The target is a bacterial DUF2383 domain-containing protein.

Target sequence: MDKDQAFKNLIHLVQLDIDAVHAYDQAIKNIDVPAIKDQLLKFRDDHKRHVDELSPEITALGGTPPEFSKDFKGYLISGFTSLRSSTGTEGALKAMHSNEKMTNKNYDEAMTWSLPESAKAIVTKGFNDERIHIDYIARTLDKRTWEGMENTSSSSTLNP

Starting binder sequence: GPDEILAEALEEQIDDKFFELIETMRRMPEGPKYIRKSERLLREIREKMAEARAVIERSGNKKAADILRVYEHIFKLVYKVFLKLKQ

The two are predicted to dock like this:
């Protein structure tokens, strides 16, 4: 893989991490269970860290790292996650499960790339993070651990 | 029951296809194959939503009906952006 293809691939990966941060921010707004919220905040921060660690690797390969700002895709990801989360904690977790399936697929593909050792180490660590994220979310959905813990809502609107 | 399991499977498939579509739409400036892929994903999402509607009408599942209405709203927003990007 030449340098141009390498930094373009890493840019795409960083854009996925930026989108994930925006999605987590929207999902977390609709989760009242502190243990779940706290865990998702840590996962969001993992995606922020991926951006921070991969950006210098992109520069070293001759590319320009993406800005940490919304583009139209980030707007759509946030909108999708916000709307899915309007059905409550379950909807928010399902949106993040699908987001993490996307990031897992792309990090799995990235593990096959011919990268400099420093970039490969960062991608490998990111792949392991993505496995931890999707495993937690999938288990939480399977066991429905939020049920019985959301009953503390005091709003006059009756949301899930 | 089997209708609830099917509705949940369709929900997961629809969520996944929306994410794939949004990712594909970002790449539309890279060439016409991403335009064609986005069009295919739009069709597939509509087909899955129609399948979900049939299951919901058969089962009377109110929760699934609420989720389907959310998807209809999301589809309108994504489709509007797709049309702007295609132009």

Every structure and outcome described here is a computed prediction, and none comes from measurement.

What does D16N+R26Y+V81I do to the starting binder? D16 meets the target's S98 and K101, R26 pairs with target D19 beside Q15, F72 and K73, and V81 touches target F72 and L76.

Result: Predicted affinity falls. N16 and Y26 still make hydrogen bonds, but the salt bridges to target K101 and D19 disappear, which may contribute.

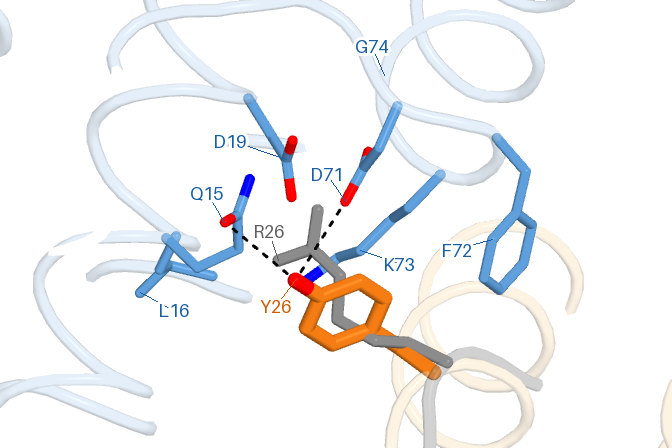
R26Y near target Q15, D19, F72 and K73, with the old side chain gray, the new one orange and target residues blue. In every panel, a dashed line is a polar contact in that particular model; the text counts only contacts that most of the models share.

How does D16R+V70F fare? Binder D16 pairs with target K101, and V70 rests on target L83.

Result: The calculation strongly disfavors it and finds no reliable binding arrangement. Arginine could repel target K101, or phenylalanine could crowd the interface.

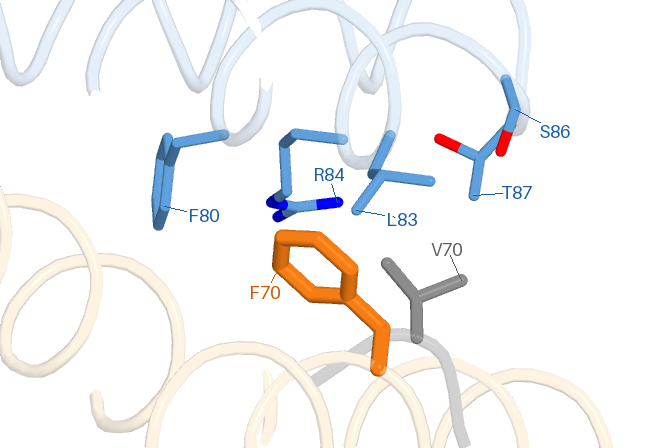
V70F beside target F80, L83 and R84.

What follows from E11D+D16N? Binder E11 forms salt bridges with target R84 and K94, as D16 does with target K101.

Result: The predicted effect is negative. The shorter D11 reaches target R84 but not K94, and neutral N16 keeps only its hydrogen bond to target S98. Reduced charge pairing is a likely cause.

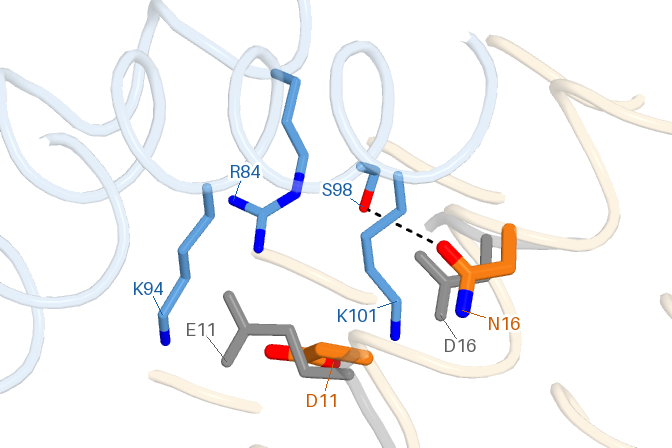
E11D+D16N with target R84, K94, S98 and K101.

What about D15H alone? Binder D15 lies against target F80 and forms a salt bridge with target R84.

Result: Predicted affinity falls sharply, and the complex cannot be modelled with confidence. A larger, mostly neutral ring probably cannot replace a compact acid beside arginine.

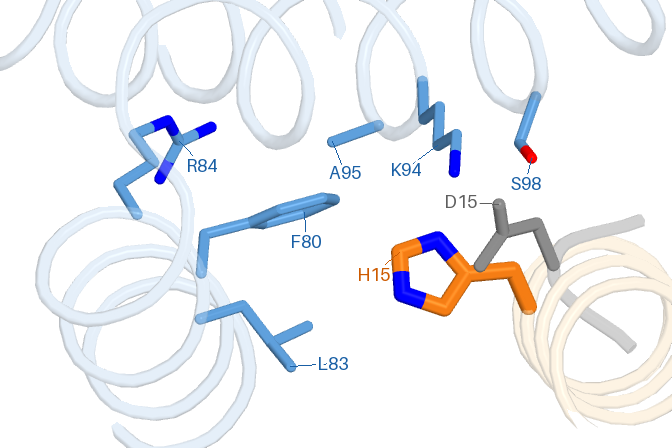
D15H near target F80 and R84.

How does D15Y+F18M+R26N compare? Binder D15 pairs with target R84, F18 touches target F80, and R26 pairs with target D19.

Result: It is predicted to weaken binding greatly. Y15 reaches target T81, A95 and S98, M18 stays on target F80, and N26 makes little contact. The added contacts apparently fail to repay the lost salt bridges.

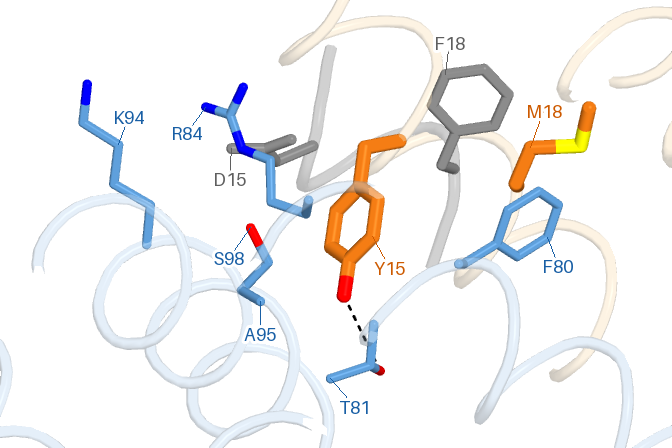
D15Y+F18M among target F80, T81, R84 and S98.

What happens with R26S? Binder R26 hydrogen-bonds to target Q15 and pairs with target D19, while lying near the positive target K73.

Result: Predicted affinity rises, and this variant becomes the incumbent, the design to beat. Serine gives up those polar contacts but still sits against target F72 and K73. Relief from repulsion or crowding may outweigh the loss. The earlier replacements of R26 were larger and came with other substitutions.

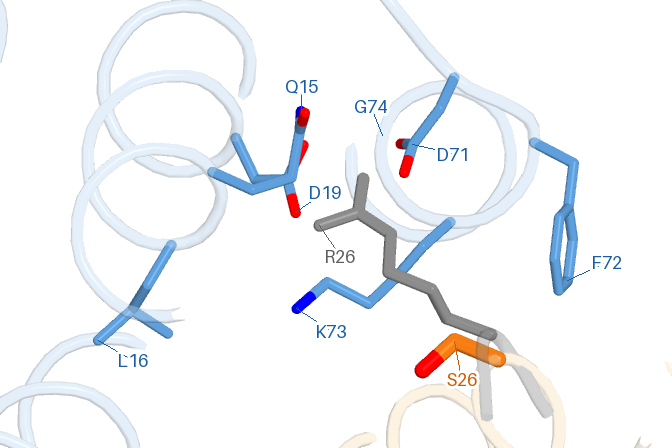
R26S beside target Q15, D19, F72 and K73.

What does D15L+L77I do to this incumbent? Binder D15 pairs with target R84, while L77 only grazes target L76 and L83.

Result: The calculation disfavors it. L15 touches target F80 and K94, and binder I77 stays peripheral. Losing the acid opposite target R84 is the likelier cause.

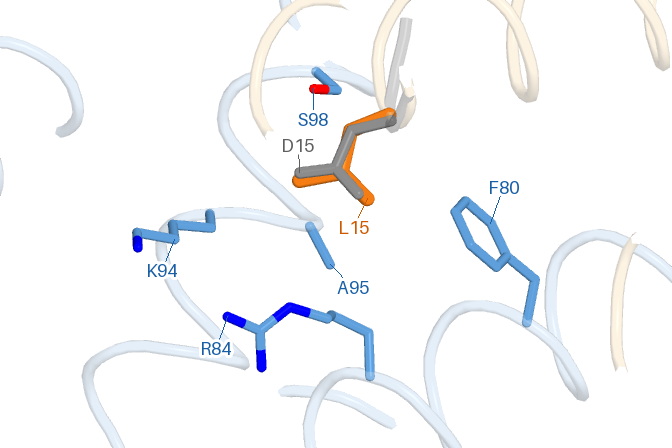
D15L near target F80, R84 and K94.

Where does D15Y+E23Y lead? Binder D15 contacts target F80 and R84, and E23 touches target M102 and hydrogen-bonds to target N106.

Result: The predicted effect is strongly negative. Both tyrosines find packing partners, but the binder shifts and those positions lose their polar links to target R84 and N106. Extra bulk seems a poor exchange for them.

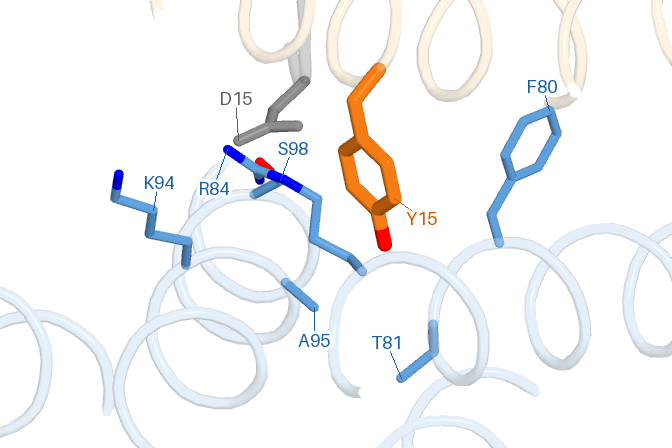
D15Y with target F80, R84, A95 and S98.

What comes of E11M+S26G? Binder E11 pairs with target R84 and K94, and S26 sits against target F72 and K73.

Result: The pair is predicted to strengthen binding and is carried forward. M11 has no lasting target contact and G26 very little, yet binder F19, M25 and R27 gain packing on target A95, F72 and H12, respectively. The first helix may settle more closely, though neither substitution can be credited alone.

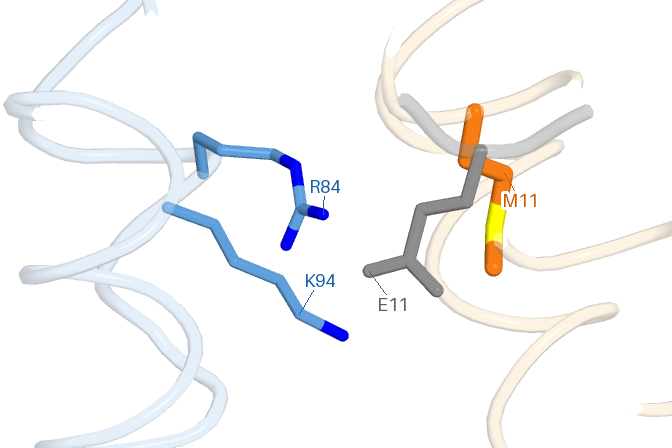
E11M near target R84 and K94.

How does R27E+I67L fare? Binder R27 hydrogen-bonds to target H12, and I67 lies against target R84 and T87.

Result: Predicted affinity falls. E27 scarcely reaches target H12, and L67 loses target T87. Either loss could matter.

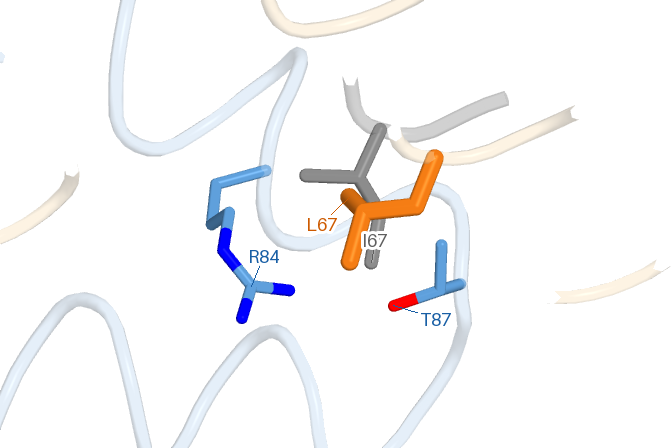
I67L beside target R84 and T87.

What does F18Y+F19H+E30N change? Binder F18 touches target F80, F19 nestles among target F80, A95, S98, N99 and M102, and E30 hydrogen-bonds to target H12.

Result: This variant is strongly disfavored by the calculation. H19 forms hydrogen bonds to target S98 and N99, but Y18 nearly leaves target F80 and N30 disengages. Making the aromatic pair more polar plausibly spoils a hydrophobic patch.

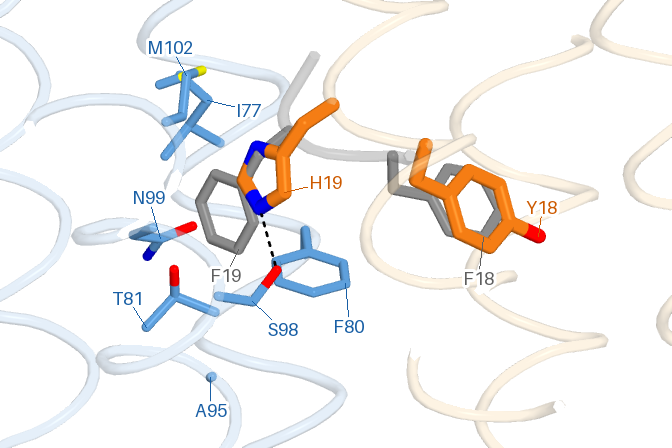
F18Y+F19H among target F80, S98, N99 and M102.

What about E23Q+I67M+L77F? Binder E23 meets target M102 and N106, I67 meets target R84 and T87, and L77 touches target L76.

Result: Predicted affinity is about the same, so the incumbent stays. M67 loses target T87, while F77 keeps target L76. Q23 preserves the hydrogen bond to target N106, suggesting that this contact needs no charge.

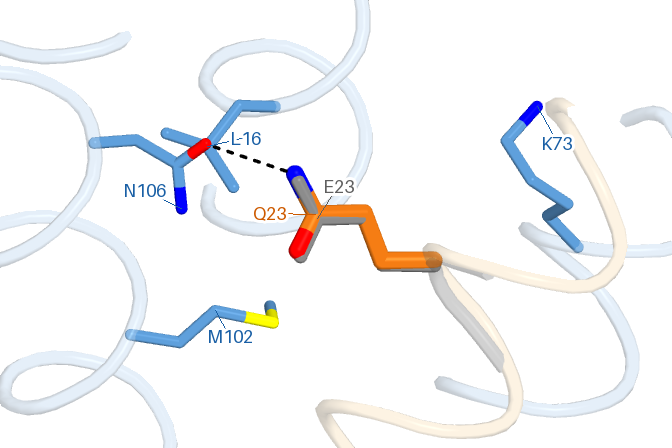
E23Q near target L16, M102 and N106.

How does D66K+I67V+I74F compare? In the binder's third helix, D66 has no stable target partner, I67 touches target R84 and T87, and I74 touches target F80 and L83.

Result: The calculation favors it, making it the new incumbent. K66 remains uninvolved, V67 keeps the same partners, and F74 extends to target L76. Fuller coverage of this hydrophobic surface is a plausible reason, though I74F is not tested alone.

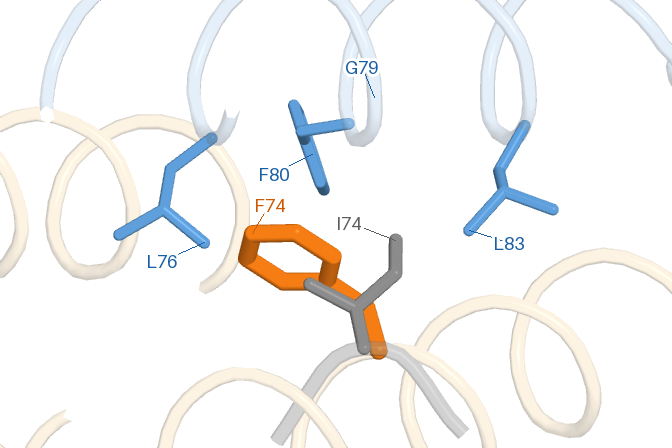
I74F against target L76, G79, F80 and L83.

What follows from Y71I+H73R+F74D? Binder Y71 rests on target F80, H73 on target L83, and F74 on both of these and target L76.

Result: It is predicted to weaken binding. I71 and R73 largely lose contact, and D74 no longer reaches target L76. Trading rings for poorer packing and an acid on a nonpolar surface is probably costly.

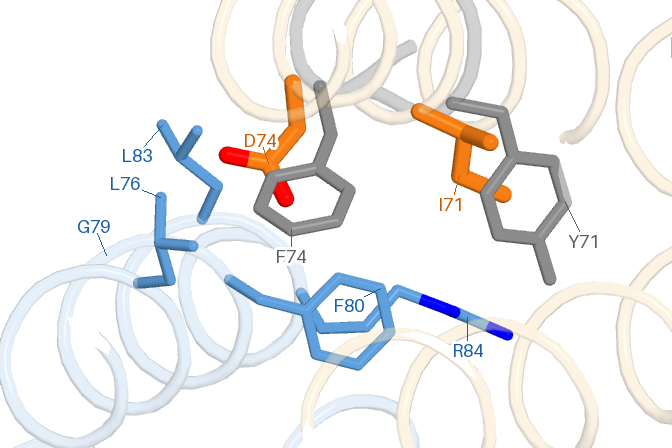
Y71I+F74D with target L76, F80, L83 and R84.

What happens with D16V+I22V+L85A? Binder D16 engages target S98 and K101, I22 touches target K73, L76 and I77, and L85 touches target F72.

Result: The predicted effect is negative. V22 keeps its neighbors, but V16 loses the hydrogen bond and salt bridge, and A85 hardly reaches target F72. These losses may account for the decline.

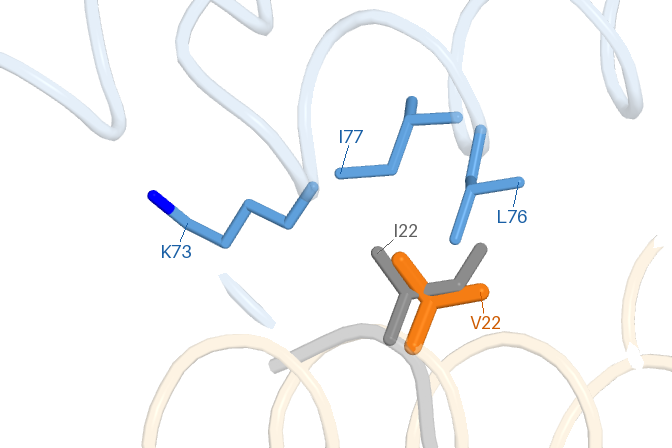
I22V beside target K73, L76 and I77.

Where does D15N+V81L lead? Binder D15 pairs with target R84, and V81 touches target L76.

Result: Predicted affinity falls. N15 hydrogen-bonds to target S98 and the backbone of target K94, and L81 adds target F72, while F74 loses target L76. Asparagine is close to aspartate in size, which points again to the charge at position 15.

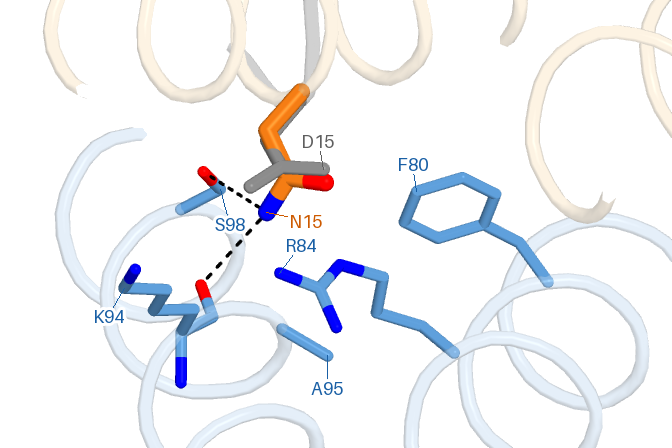
D15N near target R84, K94 and S98.

What comes of F18E+E23Q+L85F? Binder F18 touches target F80, E23 meets target M102 and N106, and L85 touches target F72.

Result: The predicted effect is roughly neutral, and the incumbent is retained. Each new side chain keeps the same partners, so position 18 may not require a ring.

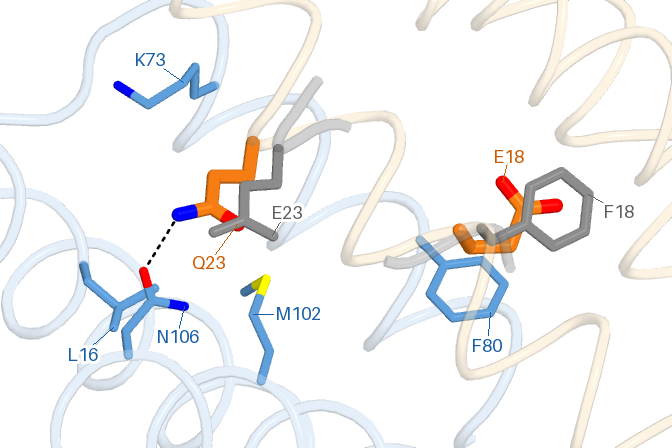
F18E+E23Q with target F80, M102 and N106.

What does F19Q do alone? Binder F19 lies among target I77, F80, S98, N99 and M102.

Result: The calculation disfavors it. Glutamine hydrogen-bonds to target S98 but leaves target I77, F80 and M102. As with histidine here, a new polar bond seems unable to replace a nonpolar ring.

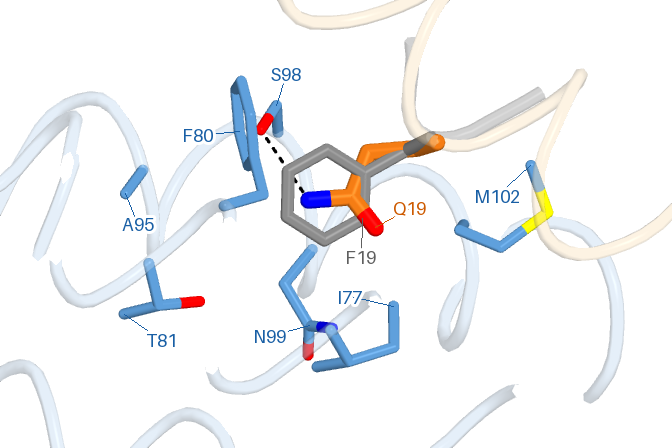
F19Q among target I77, F80, S98, N99 and M102.

The best design overall carries E11M+R26G+D66K+I67V+I74F, with position 26 passing through serine. Its predicted affinity is far higher than that of the start, and its interface is modelled with confidence.

Final binder sequence: GPDEILAEALMEQIDDKFFELIETMGRMPEGPKYIRKSERLLREIREKMAEARAVIERSGNKKAAKVLRVYEHFFKLVYKVFLKLKQ

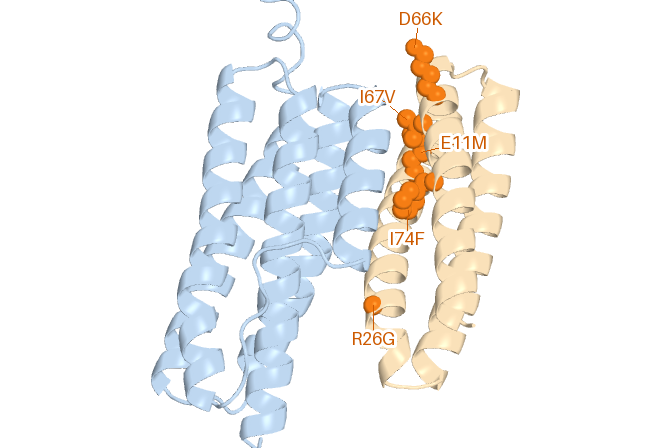
The final complex, with the target pale blue, the binder pale orange and side chains that differ from the start as orange spheres.

The predictions favor a binder that covers the target's hydrophobic surface around L76, F80 and L83 and places acids opposite the neighboring basic residues. On the binder's first helix, that means D15 against target R84, D16 against target S98 and K101, and the nonpolar ring of F19 between target F80 and M102. Every variant replacing one of these is disfavored, although D16 is never changed alone. Binder I22 adds hydrophobic packing, position 23 accepts glutamate or glutamine for its hydrogen bond to target N106, and position 26 does best when small.

On the third helix, the favored combination has an aromatic F74 across target L76, F80 and L83, flanked by binder V70, Y71 and H73. Valine or isoleucine at 67 keeps contact with target T87, and leucine or phenylalanine at 85 covers target F72.

The calculations argue against removing the acids at binder positions 15 and 16, making 19 polar, or putting a charge at 74. Salt bridges are not all equally valuable, however: the best predicted binder does without those originally made by E11 and R26.